User: The target is small ribosomal subunit protein bS16 from Acholeplasma laidlawii: MAVKLRLQRFGNHKRPFYRIVAADAKAPRDGKFLEIVGTYEPIKGAVAVDSEKVQAWMNNGAQPTDTVKSLFKKFNVLNK

The starting antibody Fv, its residues marked HC or LC and numbered sequentially along each chain, is: VH: EVTLKESGPALVKPTQTLTLTCTFSGFSLTTSSETLGWIRQPPGKALEWLANIYGNDYKDYNPSLKNRLTISKDTSKNQVVLTMTNMDPVDTATYYCARIDLRVPKVWGQGTMVTVSS VL: DIQMTQSPSSLSASVGDRVTITCLASEDINNSLAWYQQKPGKAPKLLIYAAFTLQSGVPSRFSGSGSGTDYTLTISSLQPEDFATYYCQQYNYEPWTFGGGTKVEIK

Computed backbone of the complex, before any changes:
């Protein structure tokens, strides 16, 4: 099973937020996920990440999408 | 360890302005990753969300109370201040501040009871 | 605004009982739901978020289920420390709103 760290959209049209989730790469974007590792609130300019969970998933081979990589850089969570 | 403590008057007269202070420790409120909120609970009733403030100073208010609420922070003192104008007996409640994480109030202060009475 | 209807408003149970509490949202909240426990004179304590994710340090006898508009908190075997009032809360979008509460009392 290939795992991705990806965004899923929540909230409503006026007040969206995203969860950063670990999910099977074959799963639909808004389908089932394995674990929530962070949140992104674009209107508020707010991103929160559970660094321990993210590191654990990446150590086990999970790959962030390009969008998630950009968010990790914004938080300085691109640590090795 | 994250801690929060609310302070302010126990008794307020109708029409007066309530000022509450949340003093916190164990985290900073300086980046968009950190959020603090206020929630109240009238005696024997359900909780009501009031406002959030983010470390980047974004502020979000319950629309039903927006004209009466002002939230601000003083990061040098580790404090957040909530001001609520034109108090009425229906505003009698315990007021809590809380650390918001993953959009959820996770760590709550002990609360402070505010009675609005003539 | 999203209205949260919680039932029952109160219930009586014995230690060891399985307890279920329901929460109905007025519209789909996409599993953006939290459950809290509150004891008299104390602040609420987070039990579950994202409808089914157990908060760290919360006993495994607590579980959440549901989707869409209908959500359930289950206590698989009630313990003496579980006698409290329970609240659901949606955080899909602001204003965040809470259910009216369910008081769980000793039988």
């Amino acid at each position: 099973m290939a795992v991705k760290l990806r965004l899923q959209r929540f909230g409503n049209h006026k007040r969206p937020f995203y969860r950063i989730v670990a999910a099977d790469a074959k799963a639909p974007r808004d389908g089932k996920f394995l674990e929530i590792v962070g949140t992104y609130e674009p209107i508020k300019g707010a991103v929160a990440v559970d660094s321990e969970k993210v590191q654990a998933w990446m150590n086990n081979g999970a790959q962030p999408t390009d969008t998630v990589k950009s968010l990790f850089k914004k938080f300085n969570v691109l640590n090795k | 360890e994250v801690t929060l403590k609310e302070s302010g008057p126990a008794l307020v007269k109708p029409t007066q302005t309530l000022t509450l202070t949340c003093t916190f420790s164990g985290f900073s409120l300086t980046t968009s990753s950190e959020t603090l909120g206020w929630i109240r609970q009238p005696p024997g009733k359900a909780l009501e969300w009031l406002a959030n403030i983010y470390g980047n100073d974004y502020k979000d208010y319950n629309p039903s109370l927006k004209n009466r609420l002002t939230i601000s922070k003083d990061t040098s003192k580790n404090q957040v201040v909530l001001t609520m104008t034109n108090m009425d007996p229906v505003d009698t409640a315990t007021y809590y501040c809380a650390r918001i994480d993953l959009r959820v109030p996770k760590v709550w202060g002990q609360g402070t009871m505010v009675t609005v009475s003539s | 605004d999203i209205q949260m209807t919680q039932s029952p408003s109160s219930l009586s149970a014995s230690v060891g009982d399985r307890v279920t509490i329901t929460c109905l949202a007025s519209e789909d909240i996409n599993n953006s739901l939290a459950w809290y426990q509150q004891k008299p004179g104390k602040a609420p304590k987070l039990l579950i978020y994202a409808a089914f994710t157990l908060q760290s340090g919360v006993p495994s006898r607590f579980s959440g289920s549901g989707s869409g508009t209908d959500y359930t908190l289950t206590i698989s075997s009630l313990q003496p420390e579980d006698f409290a009032t329970y609240y659901c809360q949606q955080y899909n979008y602001e204003p965040w709103t809470f259910g009216g509460g369910t008081k769980v009392e000793i039988k």

Advisor: None of these binders has been made or assayed; all structures and outcomes are predictions.

User: What does HC S33K + HC Y58F + LC S32V + LC N92S do? The original residues contact target Ala48, Lys44, Arg19 and Gly11, respectively.

Advisor: It ranks lower than the start, which remains the reference. HC Phe58 and LC Val32 add nonpolar contacts, but hydrogen bonds to target Arg19, Gly11 and Gly45 disappear, possibly outweighing them.

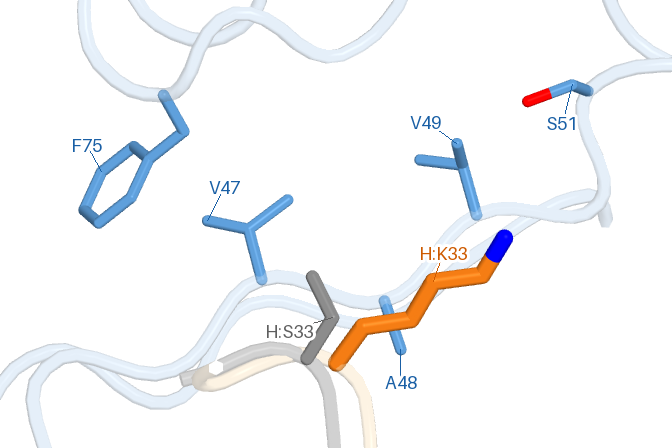
HC S33K near target Val47, Ala48 and Val49, with the old side chain gray, the new orange and target residues blue. The close-ups each come from a single predicted structure, whose polar contacts are dashed; some don't hold up in repeat predictions, and the text doesn't count them.

User: And HC S33V + LC A50Q? The serine rests against target Ala48; the alanine grazes Arg19 and Ile36.

Advisor: Predicted binding is essentially unchanged. LC Gln50 meets target Ile36 while HC Val33 loses Ala48, perhaps an even trade.

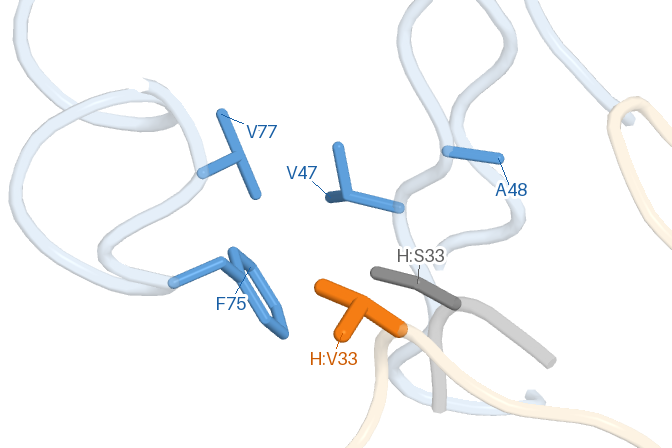
HC S33V beside target Val47, Ala48, Phe75 and Val77.

User: What about HC S33M + HC D60W + LC N31Q + LC N92L? The aspartate forms salt bridges with target Arg15 and Lys44; the others touch Ala48, Arg19 (faintly) and Gly11.

Advisor: The modelled interaction gets weaker. Despite new hydrophobic contacts, both bridges vanish, and HC Tyr54 releases target Glu41. This charged patch probably needs polar partners.

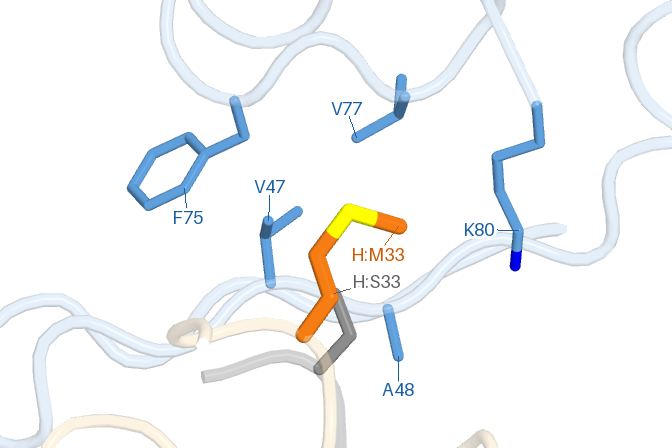
HC S33M among target Val47, Ala48, Phe75 and Val77.

User: How does LC N30R + LC F52Y + LC Y93D fare? These positions lie against target Phe10, Phe33 and Asn12.

Advisor: It ranks about level with the reference. LC Arg30 hydrogen-bonds to the target's Arg9 backbone and LC Asp93 to Asn12, but losing the Phe33 contact may offset that.

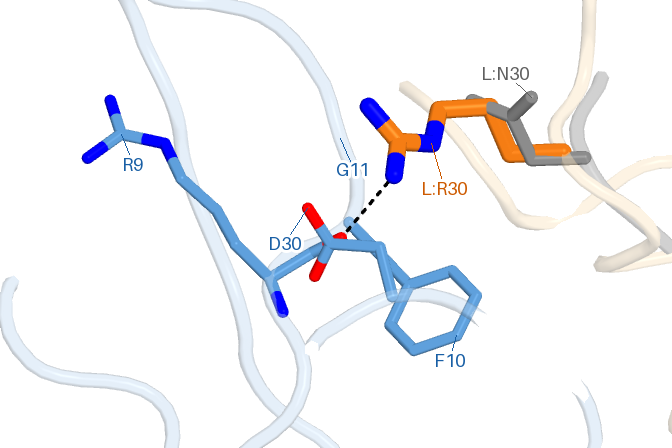
LC N30R near target Arg9, Phe10 and Gly11.

User: And LC F52L + LC N92L? The phenylalanine touches target Phe33, and the asparagine hydrogen-bonds to the Gly11 backbone.

Advisor: Expected affinity hardly moves. Both contacts go, while LC Leu92 finds target Phe17, so neither seems indispensable.

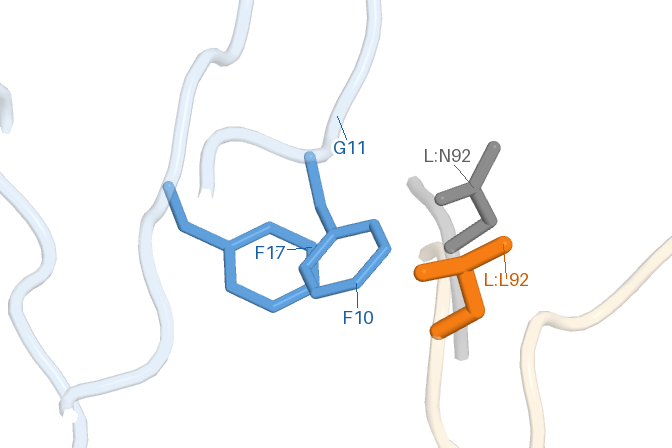
LC N92L beside target Phe10, Gly11 and Phe17.

User: What of HC S33A + HC Y58W + LC Y91S + LC N92W? The HC residues touch target Ala48 and Lys44; the LC residues hydrogen-bond to Arg19 and Gly11.

Advisor: This candidate is predicted to impair binding. The tryptophans reach target Ile43 and Phe10, but LC Ser91 loses Arg19 and HC Asp60 loses Arg15. Added bulk may disturb the polar contacts.

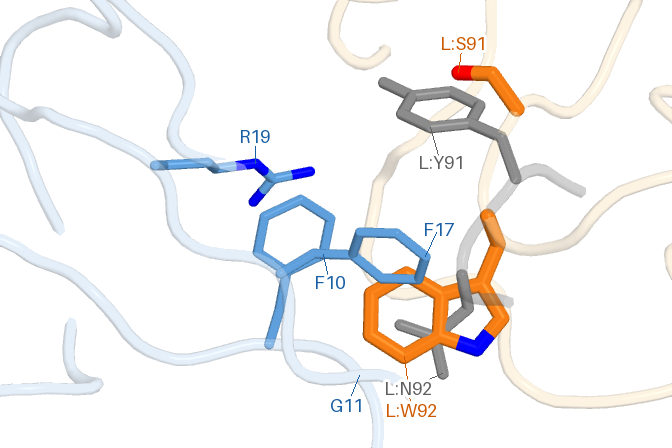
LC N92W + LC Y91S with target Phe10, Gly11, Phe17 and Arg19.

User: And HC N56E + LC N30Y? HC Asn56 hydrogen-bonds to the backbone of target Lys44 and Gly45; LC Asn30 touches Phe10.

Advisor: The pair is expected to reduce affinity. LC Tyr30 keeps target Phe10, but HC Glu56 merely leans on Gly45, and HC Tyr54 loses its bond to Glu41. A short amide probably suits that backbone better than a longer acid.

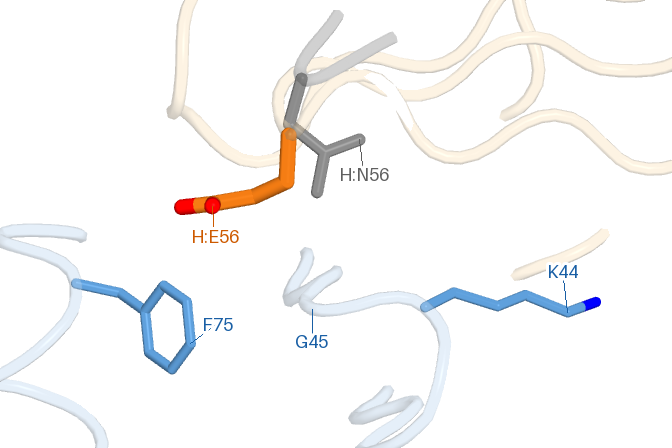
HC N56E near target Lys44, Gly45 and Phe75.

User: What happens with HC D101H + HC K106R + LC N30R + LC Y93D? Neither HC residue has a stable contact; the LC pair touches target Phe10 and Asn12.

Advisor: The modelled interaction gets stronger, and this becomes the reference. HC His101 and LC Arg30 hydrogen-bond to the target backbone at Val49 and Arg9, while LC Asp93 bonds to Asn12 and pairs with positively charged Arg15. The LC pair made no difference alongside LC F52Y, so the HC mutations may matter, though neither is isolated.

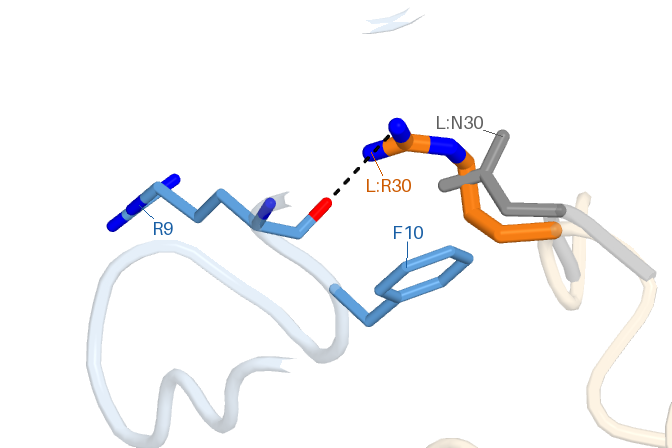
LC N30R beside target Arg9 and Phe10.

User: And HC S28T + LC T53I, where neither original residue consistently reaches the target?

Advisor: They are predicted to improve binding and are carried forward. LC Ile53 settles against target Ile36, and HC Ser32 gains a bond to the Val47 backbone, although HC His101 loses its own to Val49. With HC Thr28 still out of contact, the new hydrophobic pairing is the likelier cause.

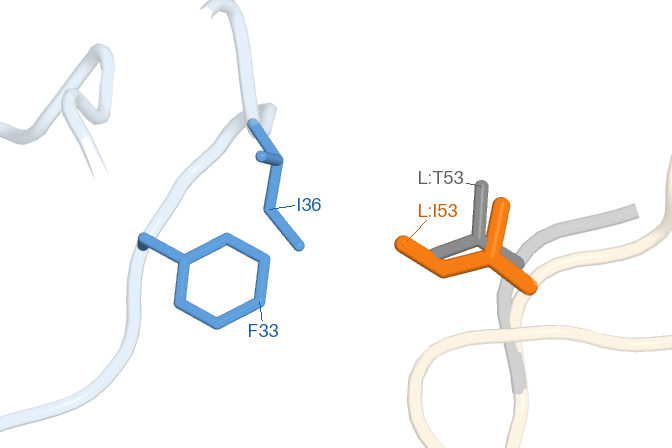
LC T53I with target Phe33 and Ile36.

User: What about HC T35V + LC F52Y? Only the phenylalanine has a regular partner, target Phe33.

Advisor: The ranking stays about the same. HC Val35 adds no contact and LC Tyr52 only brushes target Phe33, suggesting that this ring contact contributes little.

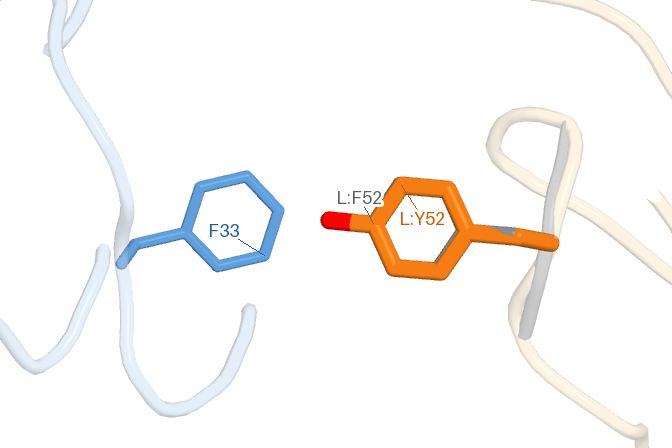
LC F52Y beside target Phe33.

User: And HC E34N + HC T35V + HC I100V + LC F52Y? Again, only the phenylalanine engages the target, at Phe33.

Advisor: No real change in affinity is expected. HC His101 regains its bond to target Val49 while LC Arg30 loses Arg9 and HC Asp60 loses Arg15; gains and losses may cancel.

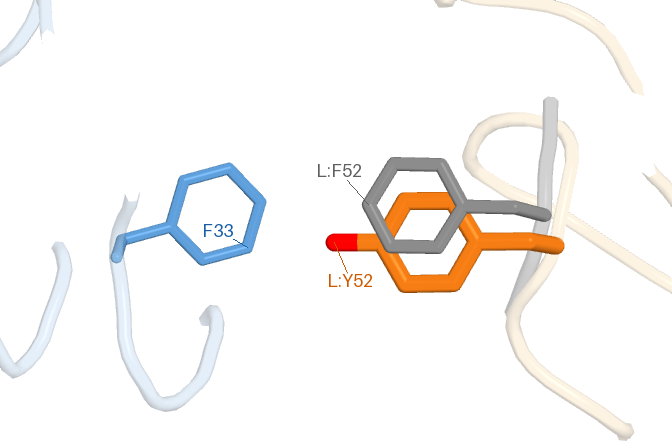
LC F52Y and target Phe33.

User: How about HC H101D + LC R30Q + LC I53T + LC D93Y? The histidine skims target Ala48 through Asp50, the arginine contacts Arg9 and Phe10, the isoleucine Ile36, and the aspartate Asn12.

Advisor: This candidate ranks lower. LC Gln30 bonds to the target's Gly11 backbone, but the Arg9 and Asn12 hydrogen bonds and the Ile36 contact go, suggesting that the replaced residues help collectively.

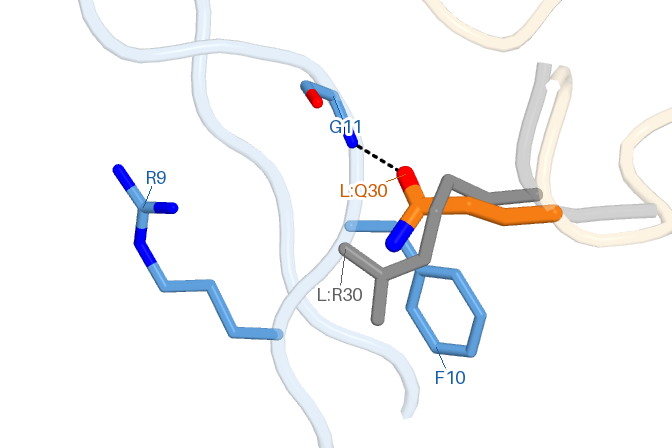
LC R30Q near target Arg9, Phe10 and Gly11.

User: And HC T35V + HC I100V + LC N31G? Only the asparagine holds the target, through a backbone hydrogen bond to Arg19.

Advisor: These are expected to enhance affinity slightly, giving a new reference. LC Gly31 keeps that bond, LC Ser32 loses its own to target Arg19, and the valines stay out of contact. The contacts do not explain the gain.

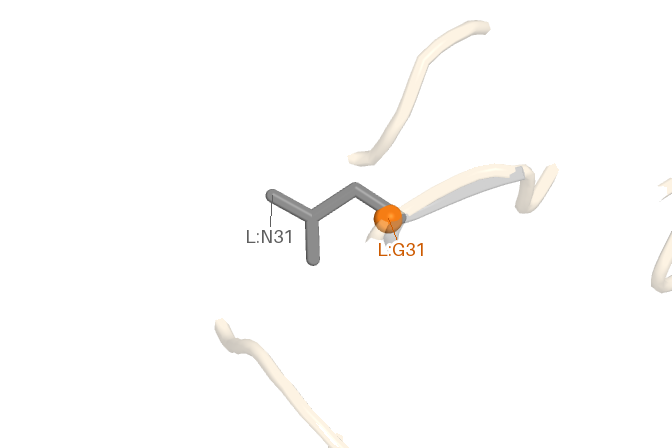
LC N31G, with no target residue close enough to draw.

User: What does HC S32W + LC F52L do? The serine touches target Ala46 and bonds to the Val47 backbone; the phenylalanine meets Phe33.

Advisor: It weakens the modelled interaction. HC Trp32 reaches target Phe75, but HC positions 32 and 33 both lose their bonds to Val47, and LC Leu52 leaves Phe33. Since LC F52L was tolerated earlier, the bulky tryptophan is the likelier cause.

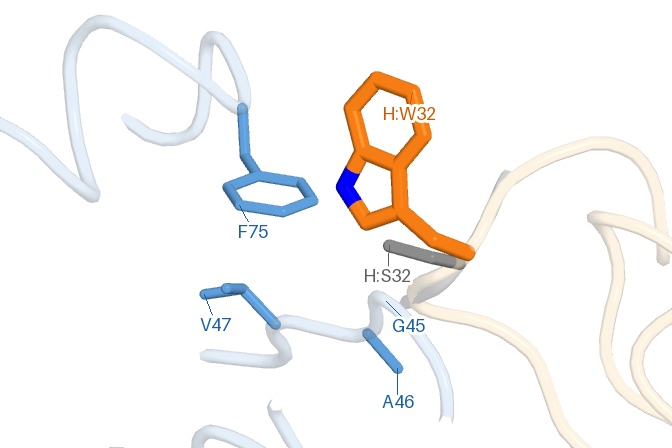
HC S32W among target Gly45, Ala46, Val47 and Phe75.

User: And HC S33N + HC Y54W? The serine contacts target Val47 and Ala48; the tyrosine hydrogen-bonds to Glu41 and Lys44 and touches Ala46.

Advisor: Together they are predicted to impair binding. HC Asn33 shifts its hydrogen bond from target Val47 to Val49, and HC Trp54 only rests against Lys44. Losing the tyrosine hydroxyl plausibly matters.

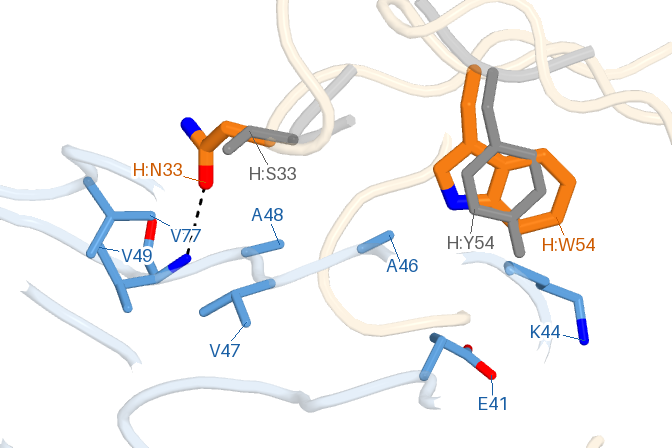
HC Y54W + HC S33N with target Glu41, Lys44, Ala46, Val47 and Val49.

User: What about HC N56D + LC A50I + LC E94K? The asparagine bonds to target Lys44 and Gly45, the alanine grazes Arg19 and Ile36, and the glutamate bridges Arg15 and Lys44.

Advisor: It ranks far lower, and its placement is too uncertain to read contacts from. A lysine facing target Arg15 and Lys44 could be repelled, though the other mutations may contribute.

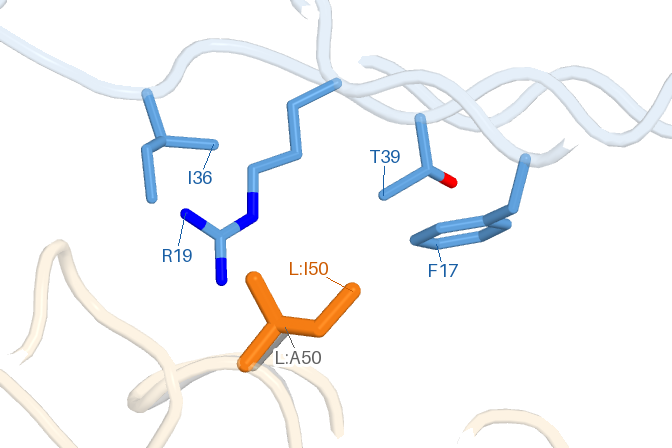
LC A50I near target Phe17, Arg19, Ile36 and Thr39, with the old binder overlaid on the new pose.

User: Which design is best overall?

Advisor: The one carrying HC S28T + HC T35V + HC I100V + HC D101H + HC K106R + LC N30R + LC N31G + LC T53I + LC Y93D. It ranks far higher than the start, with a confidently predicted interface: VH: EVTLKESGPALVKPTQTLTLTCTFSGFTLTTSSEVLGWIRQPPGKALEWLANIYGNDYKDYNPSLKNRLTISKDTSKNQVVLTMTNMDPVDTATYYCARVHLRVPRVWGQGTMVTVSS VL: DIQMTQSPSSLSASVGDRVTITCLASEDIRGSLAWYQQKPGKAPKLLIYAAFILQSGVPSRFSGSGSGTDYTLTISSLQPEDFATYYCQQYNDEPWTFGGGTKVEIK

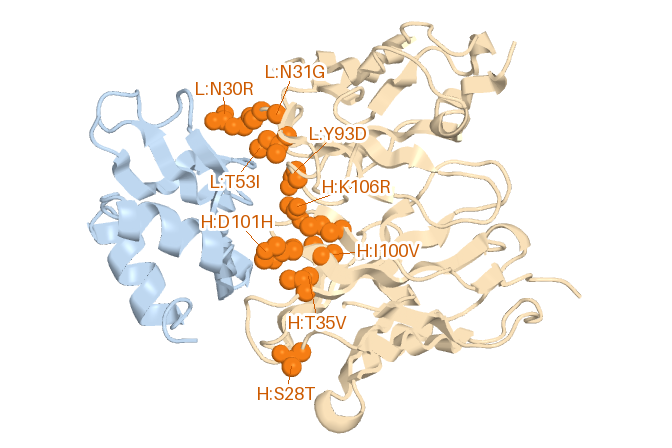
The final complex, target pale blue and binder pale orange, with side chains that differ from the start as orange spheres.

User: What does this target want from a binder?

Advisor: The predictions favor acids at HC 60 and LC 94 facing target Arg15 and Lys44, with HC Tyr54 and HC Arg103 engaging Glu41. Small polar residues at HC 32, 33 and 56 suit the target backbone from Lys44 to Val47, while HC Leu102 supplies nonpolar contact nearby.

Higher-ranking designs add LC Arg30 by target Arg9 and Phe10, LC Asp93 by Asn12 and Arg15, hydrophobic LC Ile53 against Phe33 and Ile36, and HC His101 near Val49. Because mutations come in groups, individual credit is tentative. The predictions argue against bulk at HC 32, replacing HC Tyr54, positive charge at LC 94, and trading several polar contacts for hydrophobic ones.